# Designing a minibinder for a Lysobacter HPt domain

The target is an HPt domain-containing protein from Lysobacter.

Target sequence: MLVQVQGERFATMRRLFPDERTLVRVLGAFGDATRDDLRALGQAQERHDLHTLTEIAHKLKSACAQVDDADAARVLDLLEDAASMGSSPPLLASLVDDVLVRVGRLADDVDAFIASHESRGR

Starting binder: MTKEEIRLKLLLQILKLIAALNKHGFIDDDEADEAVSNATEIYEEGASVEELTWQVDFLQKVNRGVEKQ

Computed backbone of the complex, before any changes:
Amino acid sequence: MLVQVQGERFATMRRLFPDERTLVRVLGAFGDATRDDLRALGQAQERHDLHTLTEIAHKLKSACAQVDDADAARVLDLLEDAASMGSSPPLLASLVDDVLVRVGRLADDVDAFIASHESRGR
Amino acid sequence: MTKEEIRLKLLLQILKLIAALNKHGFIDDDEADEAVSNATEIYEEGASVEELTWQVDFLQKVNRGVEKQ
């Protein structure tokens, strides 16, 4: 794998957008879209929409891999598999709750990164 | 399609997604030029299909976030 974790969580994104102000704006848009996906995931679970659950889990898994969040990616992989197989509602609810926590933390980490860089300009 | 053809197709998609950010005014011309250059460099270094694919996925998500605003 070309991307290597060297203590920097957003290394690939920094390489594409090395200017820090640009990186902050790109990460902001990424975080906003991620939170929208989490909202849609919760709604799909409420509707028992297995196709949408599978689709959103797949999209979130790819994004988590890009920020090297292996734990979140693993739970999303389990959710994608469980939804595609039509697993029981209690199992799906448990996996969705776990995803909301873990991916919500990822979104919070992005917000914290942005806040730390914006506070330097105040 | 060969791996090299897939890699080139992914690079071209990455470049289109960067251009879309520029077209929306999210990044300026200098930022777009730098991102294009950096994406091309990553490709020329031999980035795998997997690595290029998740660059596409990332940029698609960013563009979705921009377009909602």

Each effect reported here rests on how the interface fares in a predicted complex, so structures and outcomes alike are computed, not measured.

## Around target Arg15, Phe17 and Ala29

Problem: What does E41Q, in the binder's second helix, do to the starting design?

Solution: Computed binding holds level, so the starting design remains the parent. Glu41 and Gln41 both only graze target Arg15, suggesting that this charge matters little.

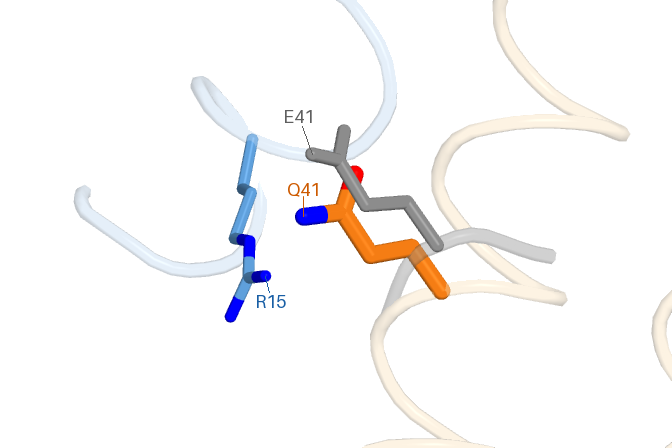
E41Q beside target Arg15, with the old side chain gray, the new one orange and target residues blue. Here and below, any dashes link polar atoms that lie close in one sampled model; only those that persist from model to model count as bonds in the text.

Problem: How does L21F, in the first helix, fare?

Solution: It brings a predicted gain and becomes the parent. Leu21 hardly reaches target Phe17, whereas the larger Phe21 rests against it. That aromatic contact probably outweighs the loss of a backbone hydrogen bond between binder Trp54 and target Gln66.

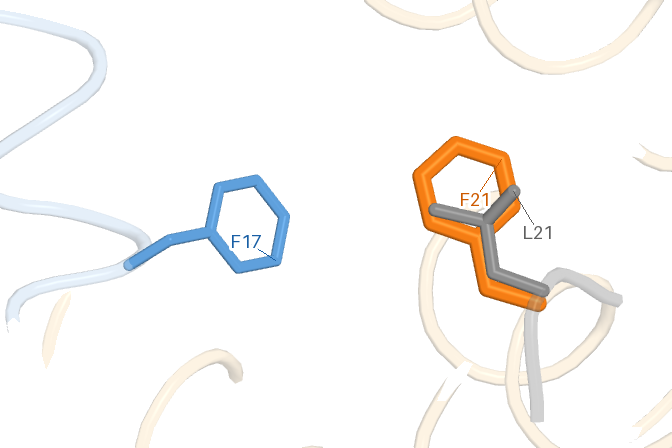
L21F with target Phe17.

Problem: What follows from G65H, in the third helix?

Solution: Computed binding is essentially unchanged, and the parent stays. Gly65 has no consistent partner, while His65 lies against target Ala29 and Asp32. Added contact does not necessarily improve a design.

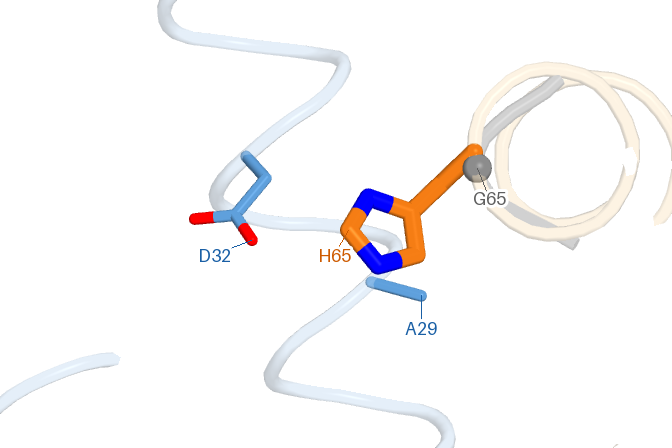
G65H with target Ala29 and Asp32.

Problem: What is the effect of I42R, in the second helix?

Solution: Computed binding goes down. Ile42 nestles against target Arg15 and Leu16. Arg42 gives up that packing and puts a positive charge near Arg15, which likely repels it.

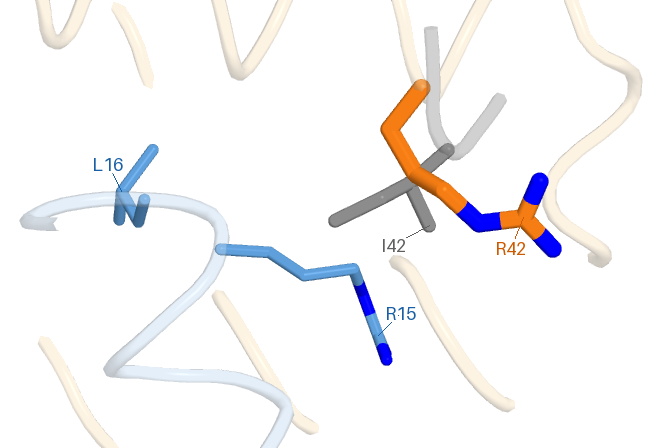
I42R with target Arg15 and Leu16.

Problem: How does the design respond to A39P, in the same helix?

Solution: The predicted loss is large. Ala39 only brushes target Leu16, and with Pro39 the binder cannot be placed reliably. Proline lacks the backbone hydrogen that helices need for hydrogen bonding, so a distorted helix is a plausible cause.

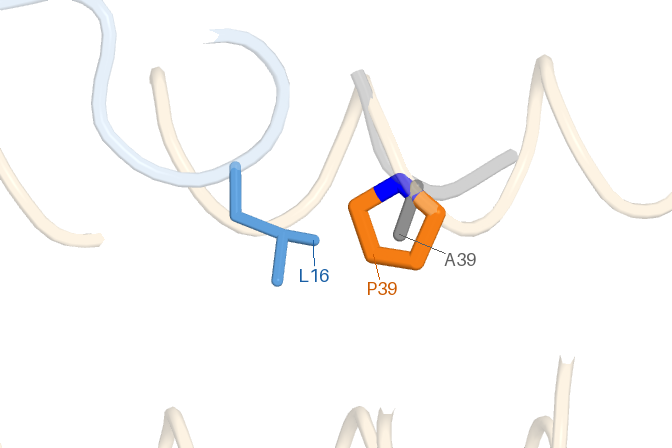
A39P with target Leu16.

## Around target Asp36 and Asp37, and across to Arg15

Problem: What happens with R64N, in the third helix?

Solution: This candidate shows a predicted loss. Arg64 forms a salt bridge with target Asp37. The shorter, neutral Asn64 cannot do so and merely skims target Lys59.

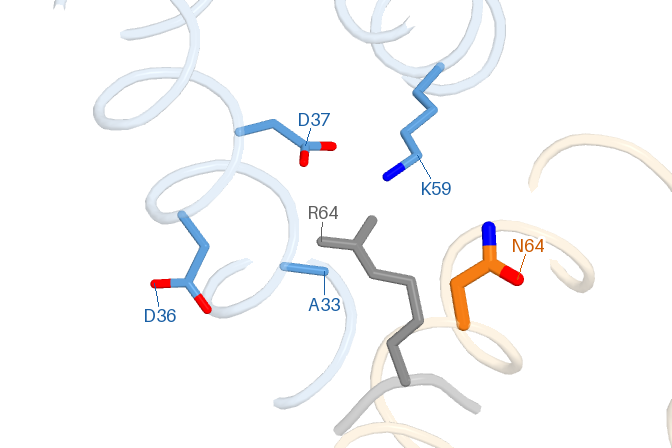
R64N with target Ala33, Asp36, Asp37 and Lys59.

Problem: What about K68S, near the binder's C-terminus?

Solution: Computed binding falls. Lys68 pairs with target Asp36, while Ser68 finds no lasting partner. This acidic patch appears to favor long, positive side chains.

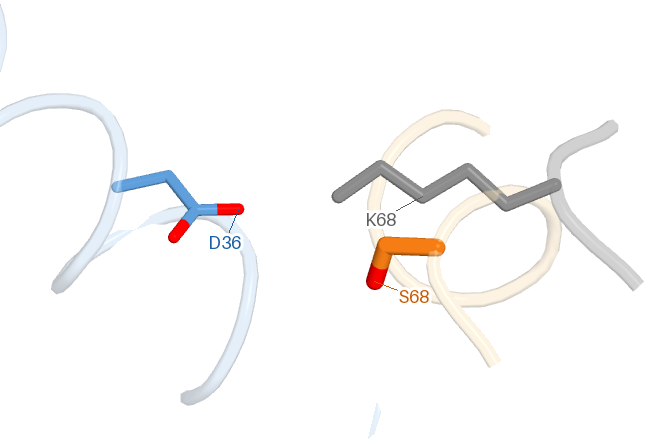
K68S with target Asp36.

Problem: How does R64Y compare with the parent?

Solution: The result is a predicted loss. Tyr64 forfeits the salt bridge to target Asp37 and makes only glancing contact with target Ala33. Both a small and a bulky neutral residue fall short, which points to arginine's charge.

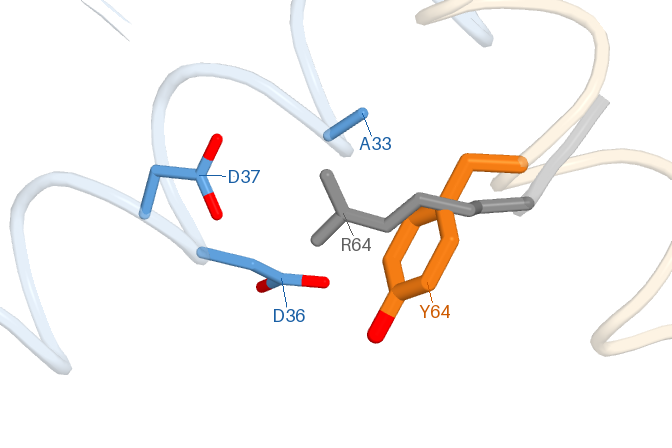
R64Y with target Ala33, Asp36 and Asp37.

Problem: What does I42T do in the second helix?

Solution: Computed binding drops. The smaller, more polar Thr42 does not maintain isoleucine's contact with target Arg15 and Leu16, and binder Gln55 comes away from target Thr12. Both replacements at position 42 lose the packing, so a nonpolar side chain of sufficient size seems to matter.

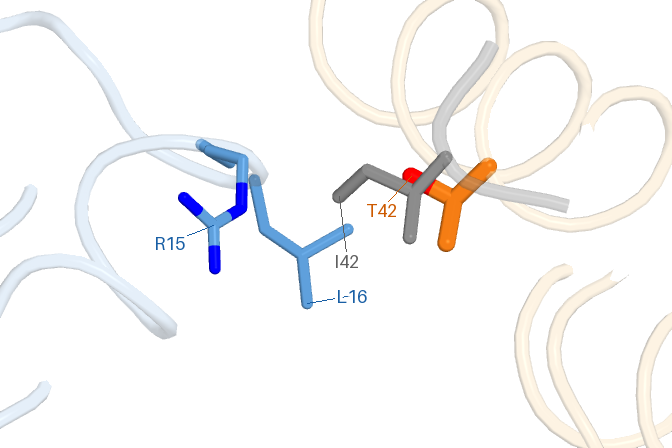
I42T with target Arg15 and Leu16.

## Around target Phe30, Arg25 and Ser62

Problem: What comes of K61I, in the third helix?

Solution: A large predicted gain makes this candidate the parent, now carrying L21F and K61I. Lys61 lies against target Phe30, Ala33 and Ala63 and forms a salt bridge with Asp37. Ile61 keeps only the Phe30 and Ala33 contacts, but binder Phe58 now reaches target Ala63 and Val67, and binder Trp54 meets target Ser62.

A compact hydrophobic residue probably seats the helix better on this nonpolar surface. The gain comes despite other losses: binder Phe21 leaves target Phe17, binder Gln55 leaves target Thr12, and binder Asn38 loses its hydrogen bond to the target's Arg15 backbone.

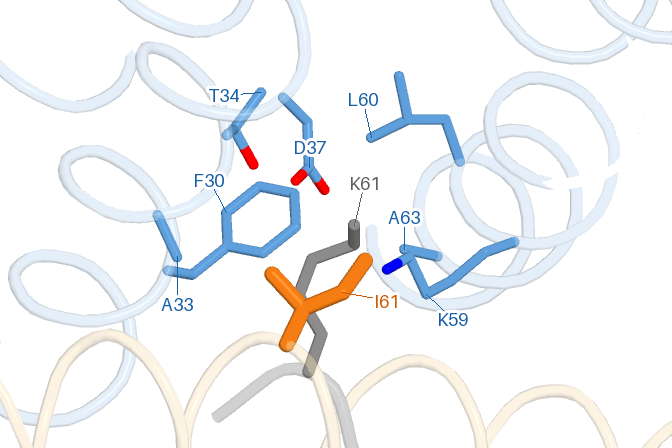
K61I with target Phe30, Ala33, Thr34, Asp37, Lys59, Leu60 and Ala63.

Problem: What does the charge reversal E31K do in the second helix?

Solution: Computed binding goes down. Glu31 sits near the like charge of target Asp19 but forms a salt bridge with target Arg25. Lys31 rests against Asp19 and loses that bridge, apparently the more valuable interaction. Binder Asn38 and Glu41 gain a hydrogen bond and a salt bridge, respectively, to target Arg15, without making up the difference.

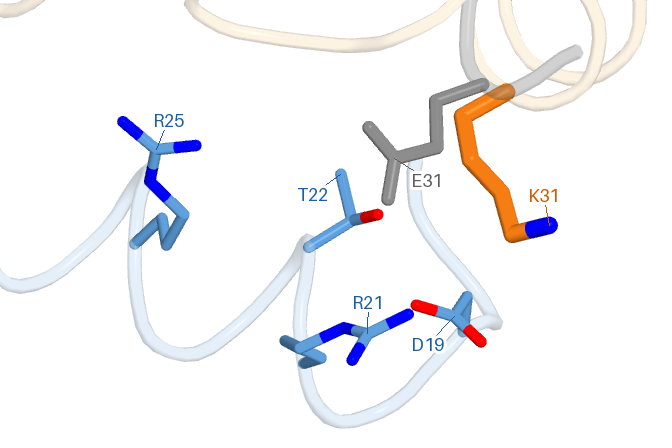
E31K with target Asp19, Arg21, Thr22 and Arg25.

Problem: How does D57A, in the third helix, turn out?

Solution: It gives a predicted loss. Asp57 both touches target Ser62 and hydrogen-bonds to it, while Ala57 only touches it. The missing bond is the likely cost, and a new contact between binder Trp54 and target Gln66 does not offset it.

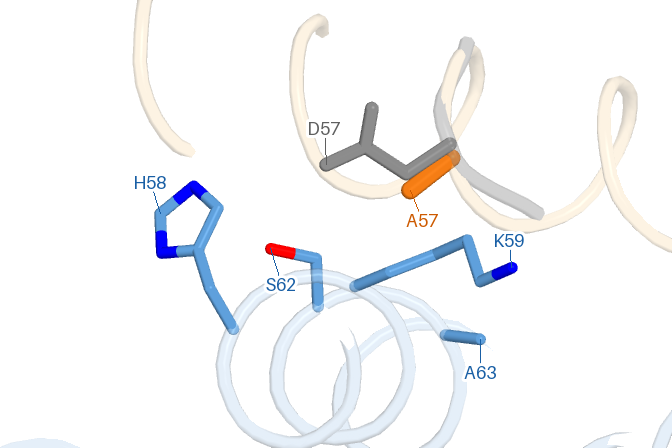
D57A with target His58, Lys59, Ser62 and Ala63.

Problem: What is the effect of W54D, a turn earlier in that helix?

Solution: Computed binding stays about the same, and the parent is kept. Trp54 leans on target Ser62 and Ala65. Asp54 loses Ala65 but stays against Ser62 and hydrogen-bonds to it, perhaps an even exchange.

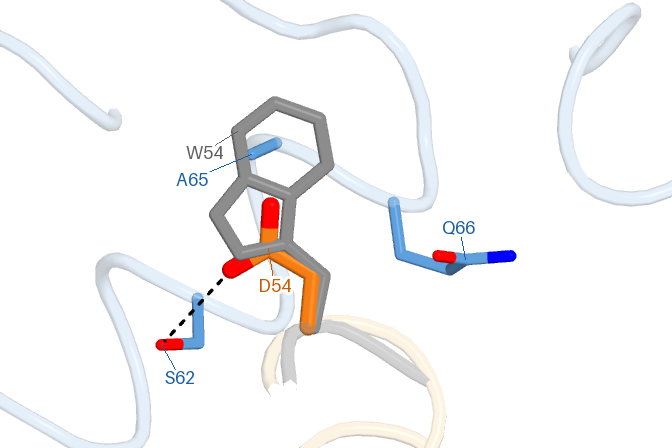
W54D with target Ser62, Ala65 and Gln66.

## From target Leu16 across the central face

Problem: What follows from L59M, in the third helix?

Solution: Computed binding declines. Leu59 fits against target Leu16 and Phe17, whereas Met59 scarcely meets Leu16. Both are hydrophobic, so leucine's branched shape seems to count.

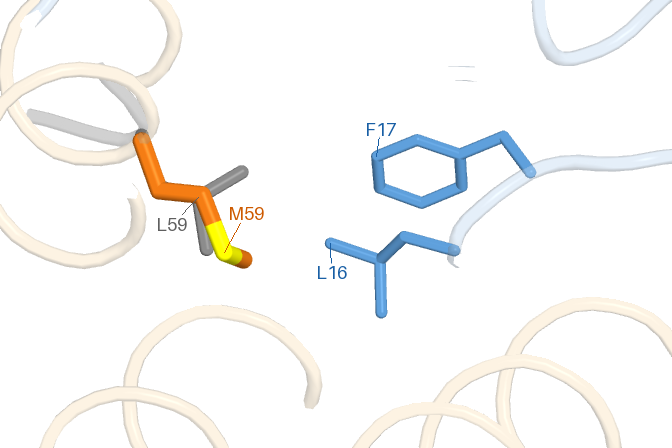
L59M with target Leu16 and Phe17.

Problem: How does R64N fare now that the parent carries Ile61?

Solution: Again there is a predicted loss. The salt bridge to target Asp37 gives way to a faint contact with target Lys59. Arginine's charge appears useful with either lysine or isoleucine at binder position 61.

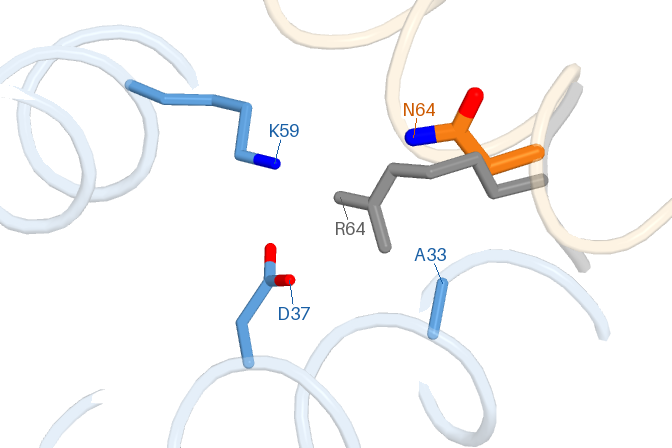
R64N with target Ala33, Asp37 and Lys59.

Problem: What happens with F26W, in the loop after the first helix?

Solution: Computed binding goes down. Like Phe26, Trp26 makes a backbone hydrogen bond to target Arg25 and lies against Arg25 and Ala29. However, it loses target Val26, and binder Glu31 loses its salt bridge to Arg25. The larger ring may fit this site less well.

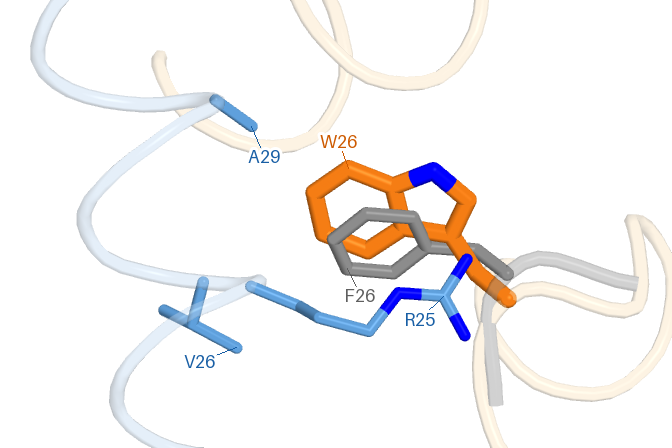
F26W with target Arg25, Val26 and Ala29.

Problem: What does Q55E do in the third helix?

Solution: It leads to a predicted loss. Gln55 has only marginal contact with target Gln66, while Glu55 presses against both Gln66 and Leu16. The contacts alone do not explain the outcome, though placing a charge against leucine may be costly.

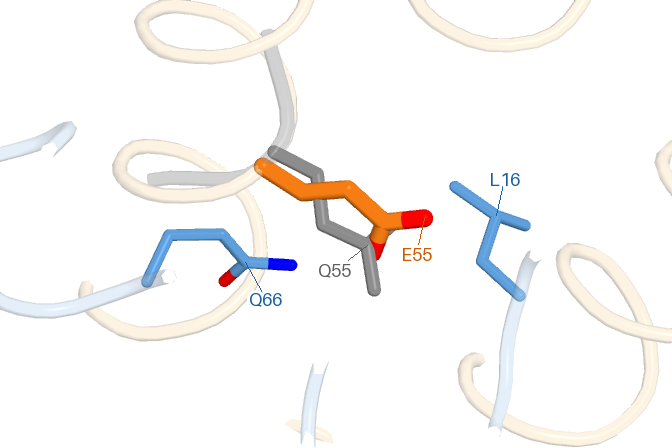
Q55E with target Leu16 and Gln66.

Problem: How does F58N, in the same helix, compare?

Solution: Computed binding falls sharply. Phe58 sits among target Met13, Val26, Phe30, Ala63, Gln66 and Val67. Asn58 retains only Met13 and Gln66, adding a hydrogen bond to the latter, and binder Trp54 leaves target Ser62. Binder Phe21 and Gln55 regain contact with target Phe17 and Thr12, respectively, but this seems a poor substitute for filling a largely hydrophobic pocket.

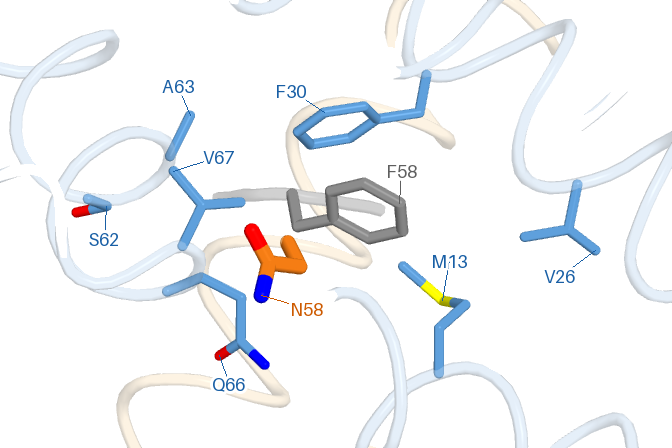
F58N with target Met13, Val26, Phe30, Ser62, Ala63, Gln66 and Val67.

Problem: What comes of D57L, at the neighboring position?

Solution: The candidate suffers a large predicted loss. Like alanine, Leu57 touches target Ser62 without aspartate's hydrogen bond. Binder Phe58 also loses target Val26, so leucine's bulk may shift the helix, which could explain the steeper fall. Contacts gained from binder Phe21, Glu31 and Asn38 to target Phe17, Thr22 and Arg15, respectively, do not compensate.

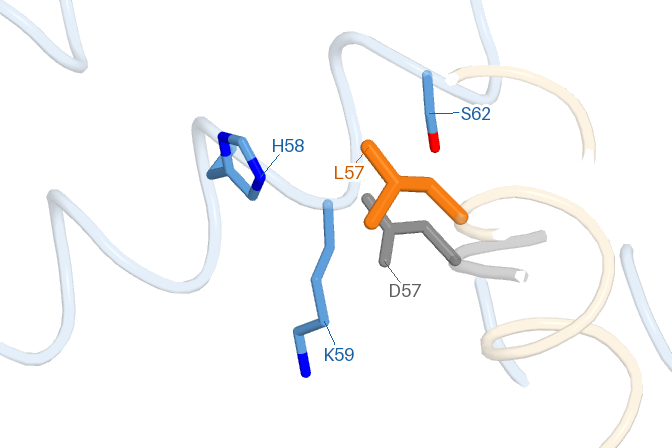
D57L with target His58, Lys59 and Ser62.

## The whole interface

The best design carries L21F and K61I. Its modelled interface is confident, and its computed binding is far above that of the starting design.

Final binder: MTKEEIRLKLLLQILKLIAAFNKHGFIDDDEADEAVSNATEIYEEGASVEELTWQVDFLQIVNRGVEKQ

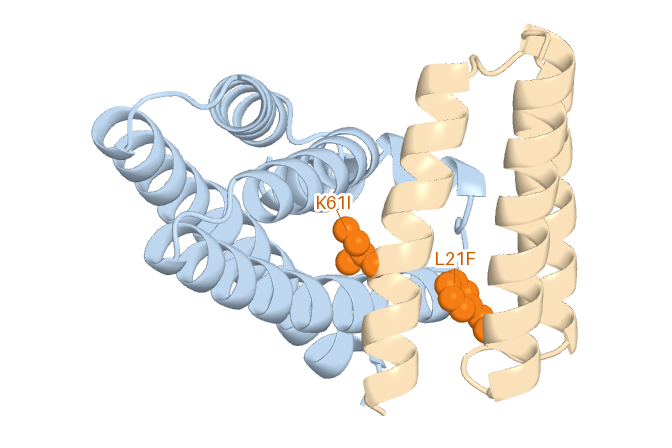
The final complex, with the target pale blue, the binder pale orange and the side chains that differ from the start as orange spheres.

The predictions favor a hydrophobic center on the binder's third helix: an aromatic Phe58 in the pocket around target Met13, Val26 and Phe30, a compact Ile61 against Phe30 and Ala33, and a branched Leu59 against Leu16 and Phe17. Binder Val62 also covers target Val26 and Phe30, though it is never varied. Farther out, they favor binder Phe26 against target Val26 and Ala29, and Ile42 beside target Arg15. Phe21 gives a predicted gain when introduced, but its contact with target Phe17 does not persist in the final model.

Around this center, the predictions favor matched polar partners: positive binder Arg64 and Lys68 for target Asp37 and Asp36, negative binder Glu31 for target Arg25, and hydrogen-bonding binder Asp57 for target Ser62. Binder positions 41, 54 and 65 tolerate the edits tried.

They disfavor proline at binder position 39, positive charge at 31 or 42, negative charge at 55, neutral residues at 64 or 68, nonpolar residues at 57, a larger ring at 26, methionine at 59, and small polar residues at 42 or 58.